# Fitting a minibinder to a Maritimibacter head-tail connector protein

The surface that the binder covers on its target, a head-tail connector protein from Maritimibacter, is mostly helical and mixes nonpolar side chains with polar ones. An 82-residue minibinder lies across it using two helices and the loop between them.

Target sequence: MNLSLVAPAAGELISVEDMKTHLRVLEEHEDELIEGYVRAAVGHLDGPNGYLGRCLLNAEWRLSVAAWSGRVALPLVDVSEVAVGYVDTEGEAQTVDPVYYDLVDDSGRVWVQFRSAFAYPSLDADLPRPVSVTFTAGFGDTAEDVPMPIVQSARLLAAHFYQNREAVAGGAMAAIPLGVQTMCAPFRRNFV

Starting binder: MSERDREVLEEILRRLEEKAEAAEREQDEVMEMQMMLYMEFGFEKKEIWNALSDVVFSLQDEIFDFLRAIYEVRKELRRGEQ

Predicted starting complex, target first:
């Protein structure tokens, strides 16, 4: 099973200007640096390997699998806009009509369920993962779609990284603020 | 460095560490207030949310200032060890 990012989120969760206001930074020469810390903070929270185990802003993903099955479990939540494709015996990319499958979300378990009418096409035998499920995962397209506690956590984490760059010269990385963990706890993906 | 000099610096360090920890606890309490607000009202009380956020970041600045002072005291204690 192989999951890849097809298209990253188009918007930004926290603008550099918003972050500068919180940091009390007036000069423009640190804009790229601050943007880097915001990106690092968001990167700690966002995605299948992030602290929350889910995407913040909508991003497009592709799951590739070796063969047909009646269900294809998806490794992310908040899923929408699913498209199933495959590579046929002639090496050509094909799509499955959406009438033949449904997106199912059952208590945080997300999968694509093929309907009984679907006759599984033959697959390119030379490809290790000729079946693909492309989907969108996230809270939405803009920061306003993301729960305010998550946005606040990202802001505080970015401030923490910026300030630790300047203050902590003792060699040890500072721990993530306890408040970030507290705010994020209700939103962390549950695993069974 | 004299034994008395070390004792004074170590006492200052202890007090700074206590102050930093207190500020961190205050910040966590204010963030719990933000969570309380969000769980009850969602997006409907943004002005209150923002006011609490201002308090959170004011405390972050205070924590940072204490950590900077702590760093300077620890640096001086390390120099005195020869």
């Amino acid at each position: 099973m192989n999951l890849s990012l097809v298209a990253p989120a188009a918007g930004e969760l926290i603008s550099v200007e918003d972050m500068k206001t919180h940091l009390r930074v007036l000069e423009e020469h640190e804009d790229e640096l601050i943007e880097g810390y915001v990106r690092a903070a968001v990167g700690h929270l966002d995605g299948p390997n992030g602290y929350l185990g889910r995407c913040l802003l909508n991003a497009e993903w592709r799951l590739s699998v070796a063969a047909w099955s009646g269900r294809v479990a998806l490794p992310l939540v908040d899923v929408s806009e699913v498209a199933v494709g495959y590579v046929d015996t002639e090496g050509e990319a094909q799509t499955v009509d959406p009438v033949y499958y449904d997106l199912v979300d059952d208590s945080g378990r997300v999968w694509v369920q093929f309907r009984s009418a679907f006759a599984y096409p033959s697959l390119d035998a030379d490809l290790p993962r000729p079946v693909s499920v492309t989907f969108t995962a996230g809270f939405g397209d803009t920061a306003e779609d993301v729960p305010m506690p998550i946005v606040q956590s990202a802001r505080l984490l970015a401030a923490h990284f910026y300030q630790n760059r300047e203050a902590v010269a003792g060699g040890a990385m500072a721990a993530i603020p306890l408040g970030v963990q507290t705010m994020c706890a209700p939103f962390r993906r549950n695993f069974v | 460095m004299s034994e008395r000099d070390r004792e004074v610096l170590e006492e200052i360090l202890r007090r700074l560490e206590e102050k930093a920890e207190a500020a961190e606890r205050e910040q966590d309490e204010v963030m719990e207030m933000q969570m309380m607000l969000y769980m009850e009202f969602g997006f409907e009380k943004k002005e209150i949310w923002n006011a609490l956020s201002d308090v959170v970041f004011s405390l972050q600045d205070e924590i940072f200032d204490f950590l900077r002072a702590i760093y300077e005291v620890r640096k001086e204690l390390r120099r005195g060890e020869q």

Every structure and effect described here comes from computer prediction, with nothing measured. Each design swaps binder residues in the baseline, the best sequence so far, and is compared with it. Swaps carry forward only where stated.

## Design 1

Problem: How does the starting binder respond to A23I, W49F, S53F and F57V?

Solution: The set is predicted to impair binding. Binder Val57 only grazes target His22, whereas Phe57 also reaches target Arg155, Leu156 and Ala159. Binder Phe49 loses target Met183, and Phe53 trades a hydrogen bond to target Gln152 for packing. Position 23 makes no lasting contact. No single swap can be blamed.

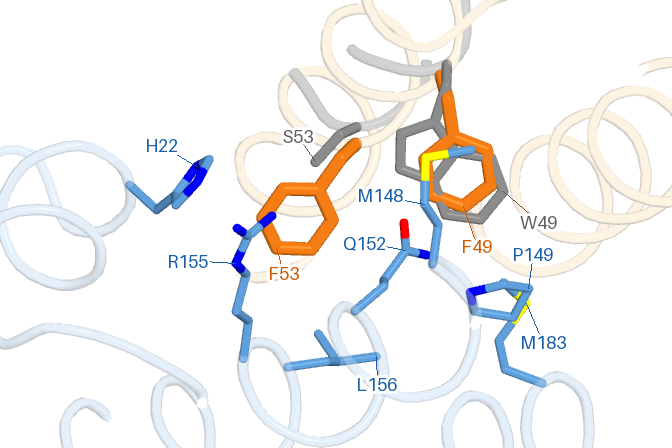
W49F and S53F near target His22, Gln152 and Met183, with old side chains gray, new ones orange and target residues blue. The close-ups each come from a single predicted structure, whose polar contacts are dashed; only those that persist from model to model count as bonds in the text.

## Design 2

Problem: What does Q27V do in the first helix?

Solution: The calculation disfavors it. Binder Gln27 brushes target Leu156, valine makes no lasting contact, and binder Tyr38 loses target Pro147. These small changes do not clearly explain the result.

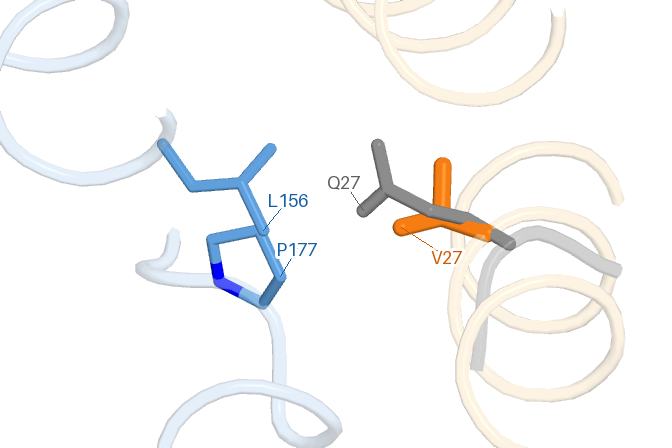
Q27V with target Leu156 and Pro177.

## Design 3

Problem: Does S58N, in the second helix, matter?

Solution: It is predicted to be harmless, with no real gain. Binder Asn58 hydrogen-bonds to target Arg24, which serine only skims. The new bond may merely replace one to water.

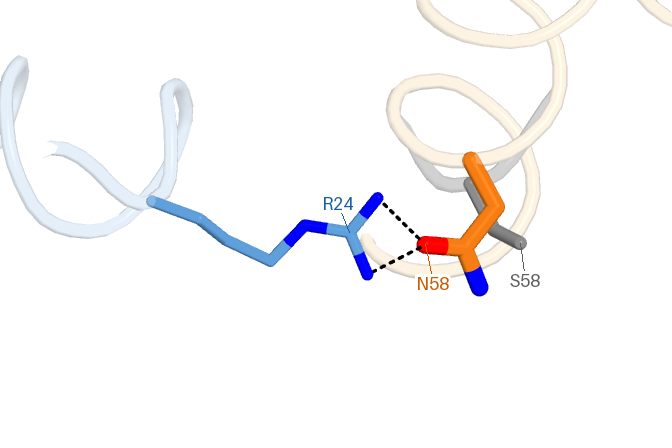
S58N beside target Arg24.

## Design 4

Problem: What happens when Q60F puts a ring in the second helix?

Solution: Predicted binding is about unchanged. Binder Phe60 rests against target Leu156, Ala159, His160 and Gln163, but the hydrogen bonds from binder positions 60 and 61 to target Gln163 disappear. Broader packing may offset the lost polar pairing.

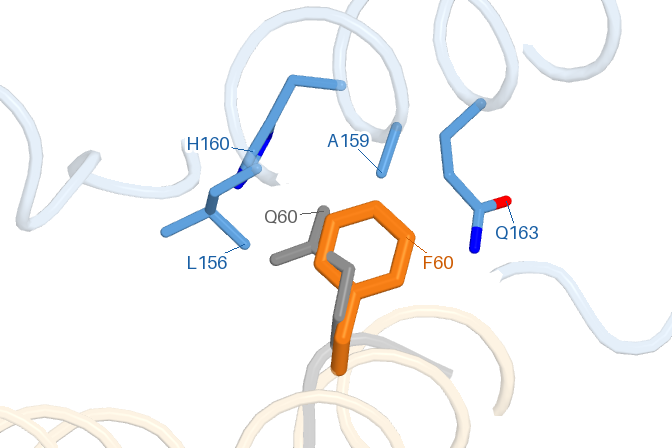
Q60F among target Leu156, Ala159, His160 and Gln163.

## Design 5

Problem: How do F57L, Q60K and F64V fare together?

Solution: They are computed to be strongly unfavorable. Binder Leu57 loses target Arg155 and Ala159, and Val64 loses target Ala167. Binder Lys60 leaves target Leu156 and hydrogen-bonds to target His160 instead of Gln163. Shrinking both aromatic side chains plausibly thins the interface, though the lysine may also contribute.

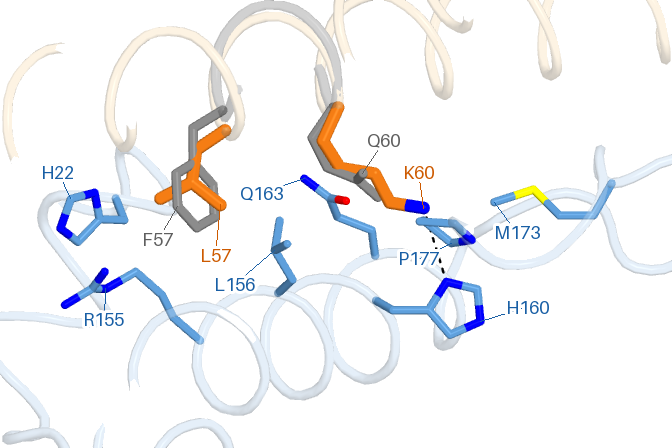
F57L and Q60K near target His22, Arg155, Leu156, His160 and Gln163.

## Design 6

Problem: What follows from M31I in the first helix?

Solution: M31I is predicted to improve binding and joins the baseline. Binder Ile31 keeps target Gly179 and Met183 and exchanges Leu156 for Thr182, while binder Met39 gains target Pro186. A branched, less flexible side chain may sit better over the shallow surface at the glycine.

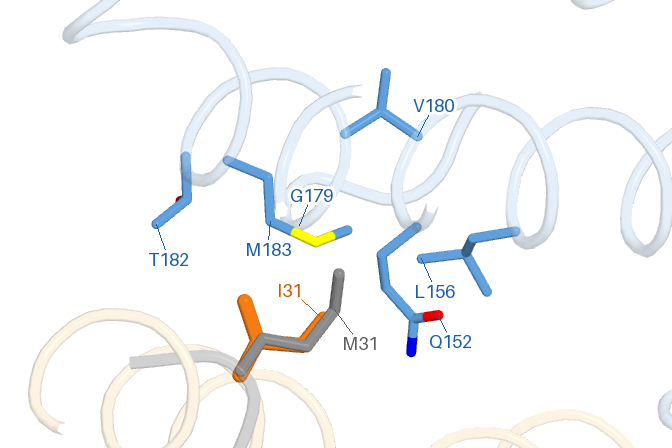
M31I with target Leu156, Gly179, Thr182 and Met183.

## Design 7

Problem: What is the combined effect of I31G, Q60D and D61E?

Solution: The calculation strongly disfavors them. Binder Gly31 has no side chain to cover target Gly179 and Thr182, and glycine tends to destabilize helices. Binder positions 60 and 61 lose their hydrogen bonds to target Gln163, and Glu61 lacks the salt bridge that Asp61 makes with target Arg24. Any of these losses could matter.

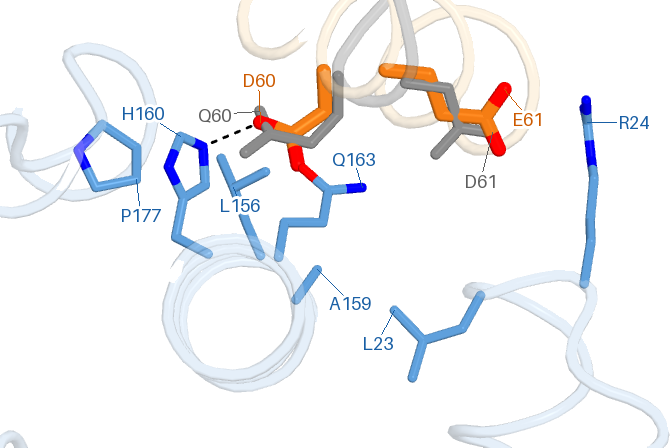
Q60D and D61E near target Arg24, Leu156 and Gln163.

## Design 8

Problem: What does M35N do one helical turn beyond binder Ile31?

Solution: This swap alone is predicted to be very harmful. Binder Met35 nestles among target Pro149, Met183 and Pro186, whereas asparagine gives up that packing and hydrogen-bonds to the backbone of target Thr182. A short polar side chain is probably a poor filler for this greasy patch.

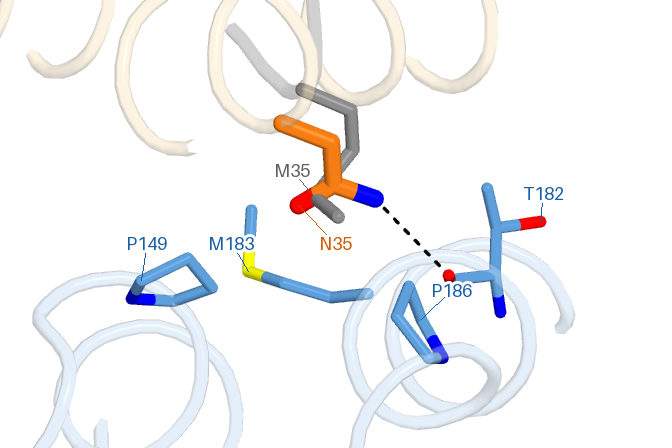
M35N among target Pro149, Thr182, Met183 and Pro186.

## Design 9

Problem: Do D28H, E32R and R78E shift the prediction?

Solution: The calculation is essentially indifferent to them. Binder His28 keeps aspartate's contact with target Leu178 and adds a hydrogen bond to target Thr182. Binder positions 32 and 78 stay clear of the target before and after.

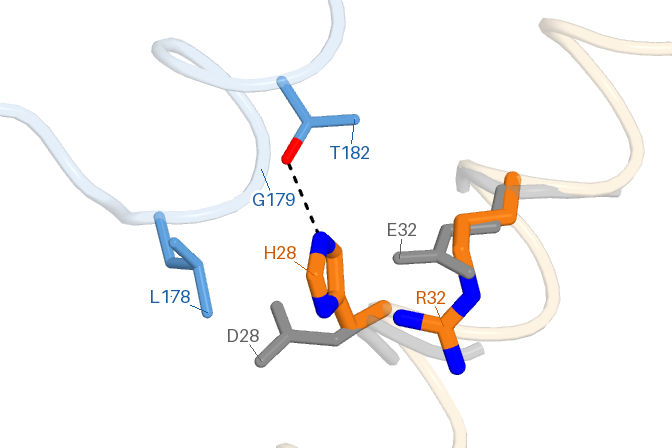
D28H and E32R near target Leu178, Gly179 and Thr182.

## Design 10

Problem: What about D28H by itself?

Solution: It is computed to be neutral. The hydrogen bond to target Thr182 appears again, and binder Phe64 again loses target Asn164. An extra hydrogen bond evidently need not bring a predicted gain.

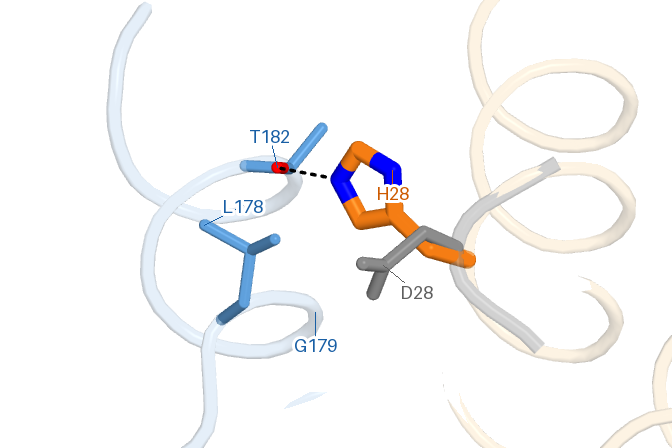
D28H with target Leu178, Gly179 and Thr182.

## Design 11

Problem: How does Q60Y compare with the baseline glutamine?

Solution: Tyrosine is predicted to impair binding. Binder Tyr60 lies against target Ala159, His160 and Gln163 and hydrogen-bonds to His160, but gives up target Leu156 and the hydrogen bond to Gln163. Phenylalanine, neutral on the earlier baseline, keeps Leu156, so ring placement may matter more than bulk.

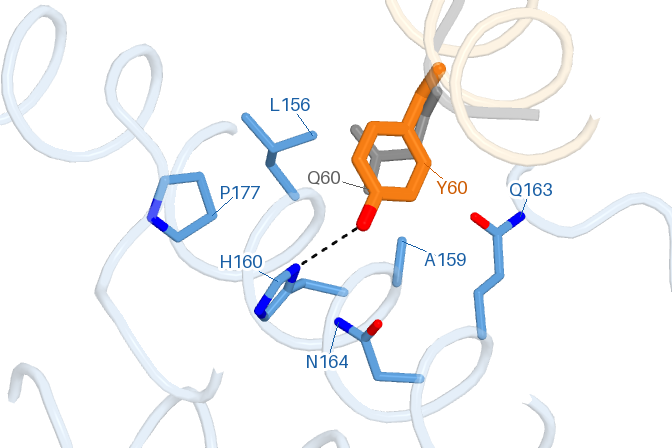
Q60Y near target Leu156, Ala159, His160 and Gln163.

## Design 12

Problem: What comes of D28N, I31D and D61E?

Solution: The combination is computed to be highly unfavorable. Binder Asp31 loses target Thr182 and sets a charge against target Gly179 and Met183, a likely cost on a nonpolar surface. Binder Asn28 trades target Leu178 for a hydrogen bond to Thr182. Binder Glu61 keeps the salt bridge to target Arg24 but not the bond to Gln163.

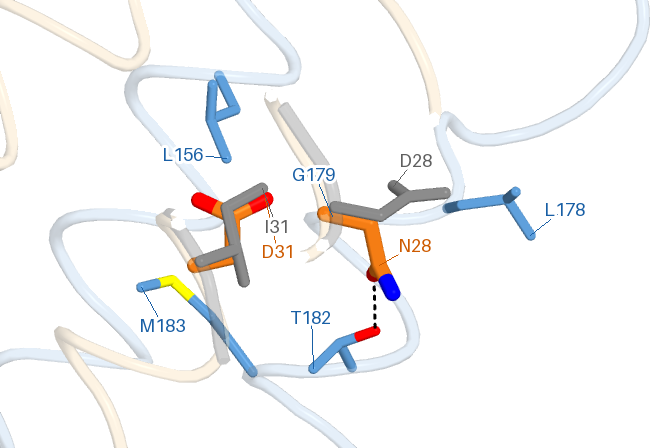
I31D and D28N near target Leu178, Gly179, Thr182 and Met183.

## Design 13

Problem: Where do M35F, Y38M, F43L and Y71Q lead?

Solution: They are predicted to be very harmful. The binder cannot be placed reliably, so the new contacts are unknown. In the baseline, binder Met35, Tyr38 and Phe43 together cover target Pro147, Met148 and Pro149, while Tyr71 is marginal. Reshaping that cluster may spoil the fit.

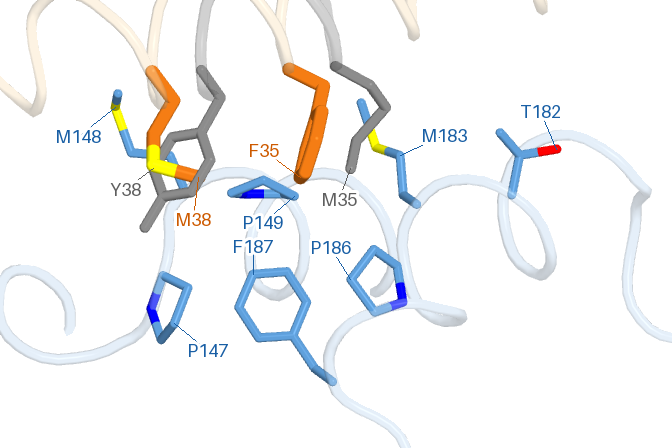
M35F and Y38M with target Pro147, Met148, Pro149 and Met183.

## Design 14

Problem: What is the effect of S53L in the second helix?

Solution: It is disfavored by the calculation. Binder Leu53 touches target His22 and Gln152 but cannot make serine's hydrogen bond to Gln152, and nearby binder Phe57 loses target Leu156. Together with the phenylalanine in design 1, this suggests that a small polar residue suits the spot.

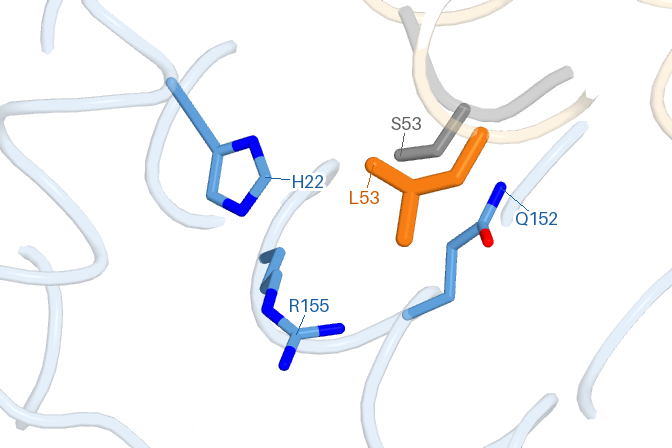
S53L near target His22, Gln152 and Arg155.

## Design 15

Problem: How does the baseline respond to D28H, F57W and F66Y?

Solution: The trio is predicted to be helpful, and all three swaps carry forward. Binder Trp57 keeps phenylalanine's partners, reaches target Met19 and hydrogen-bonds to target Gln152, as its larger ring and NH group allow. Binder His28 bonds to target Thr182 but is neutral alone, and position 66 makes no lasting contact. Tryptophan is the likeliest contributor, though it is never tested alone.

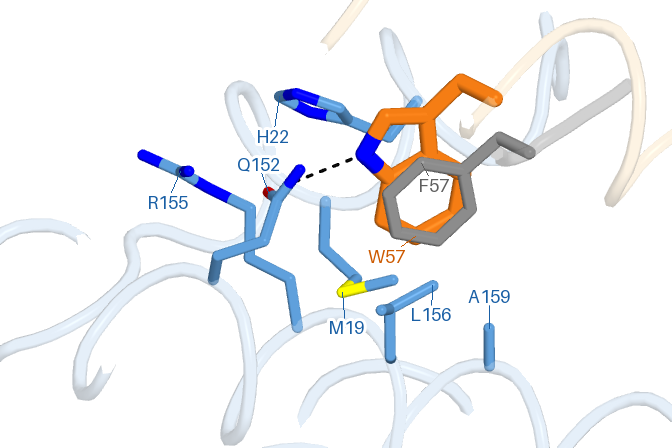
F57W among target Met19, His22, Gln152, Arg155, Leu156 and Ala159.

## Design 16

Problem: What do Q34K, F43E, K46M and F64Y do as a group?

Solution: They are computed to be unfavorable. In the binder's loop, Glu43 keeps target Met148 but loses Val146 and Pro147, and its charge may be repelled by target Glu144 and Asp145. Binder Lys34 gains a hydrogen bond to target Gln152 as Trp57 loses its own. Binder Met46 settles against target Met148, and Tyr64 keeps target Gln163.

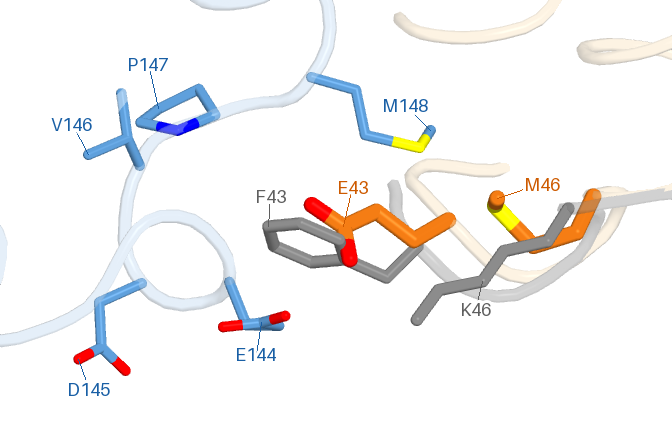
F43E and K46M beside target Glu144 through Met148.

## Design 17

Problem: How do Y38R, Q60E, F64Y and Y71H turn out?

Solution: They are predicted to impair binding greatly. Binder Tyr38 spans target Pro147, Met148, Pro149 and Phe187, whereas arginine keeps only Pro149. Binder Glu60 still bonds to target Gln163, Tyr64 still touches it, and His71 loses target Glu166. Losing the ring at position 38 is a plausible cause, but is not isolated.

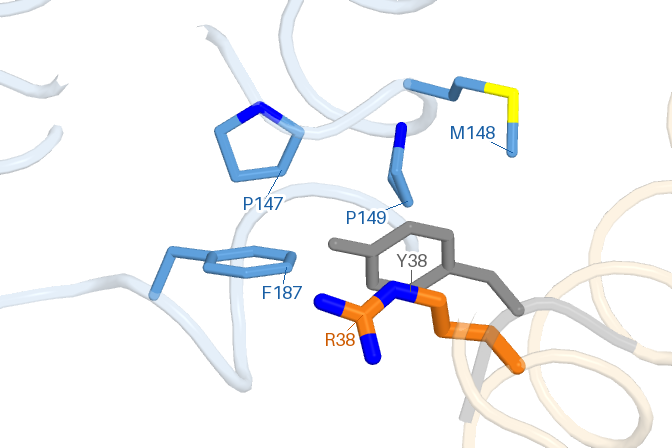
Y38R near target Pro147, Met148, Pro149 and Phe187.

## Design 18

Problem: What results from A20K, E32R, F43K and R74E?

Solution: The calculation favors this set, which joins the baseline. Binder Lys43 gives up phenylalanine's packing against target Val146, Pro147 and Met148 and hydrogen-bonds to the backbone of target Glu144. Binder Arg32 just grazes target Thr182, and positions 20 and 74 make no lasting contact. Positive charge may suit this acidic edge, although the credit cannot be assigned to one swap.

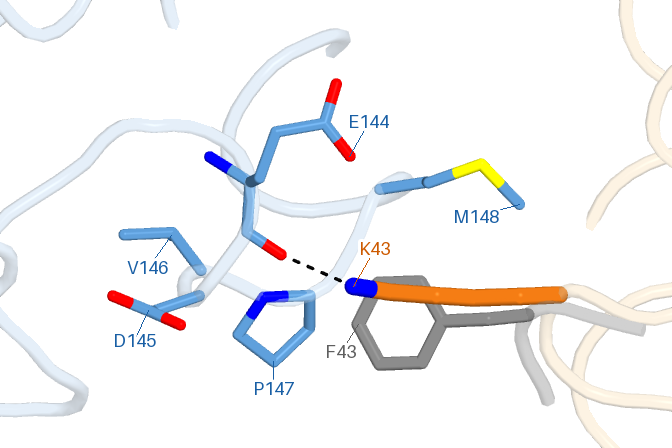
F43K beside target Glu144 through Met148.

## The resulting binder

Design 18 is the best overall, with a confidently modelled interface and a large predicted improvement over the start. It carries A20K, D28H, M31I, E32R, F43K, F57W, F66Y and R74E.

Final binder: MSERDREVLEEILRRLEEKKEAAEREQHEVIRMQMMLYMEFGKEKKEIWNALSDVVWSLQDEIFDYLRAIYEVEKELRRGEQ

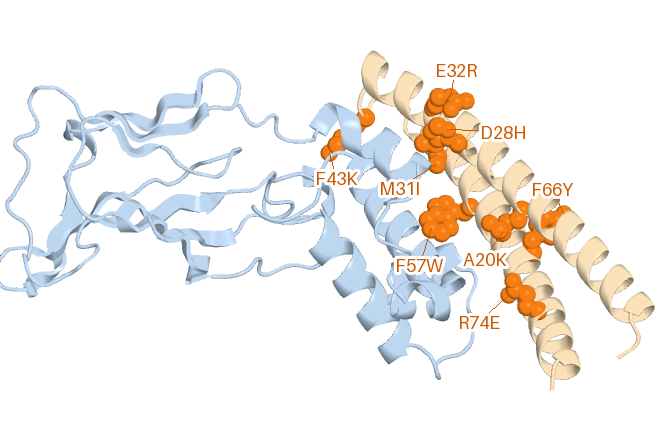
The final complex, with the target pale blue, the binder pale orange and side chains that differ from the start as orange spheres.

## What this target wants

Along the binder's first helix, the predictions favor nonpolar coverage: Ile31 over target Gly179, Thr182 and Met183, Met35 among target Pro149, Met183 and Pro186, and the Tyr38 ring across target Pro147 to Pro149 and Phe187.

Along the second helix, they favor keeping binder Trp49 against target Met148 and Pro149, a small polar Ser53 bonded to target Gln152, and a large aromatic, Trp57, between target His22 and Leu156. Binder Gln60 and Phe64 meet target Gln163, and Asp61 pairs with target Arg24. Near the loop, the best model places binder Lys43 and Lys46 at target Glu144.

The predictions argue against asparagine at binder position 35, leucine at 53, valine at 27 and tyrosine at 60. Less certainly, because the evidence comes from combined swaps, they disfavor glycine or aspartate at 31, losing the rings at 38 or 57, and an acid at 43. Added hydrogen bonds at positions 28 and 58 bring no predicted gain on their own.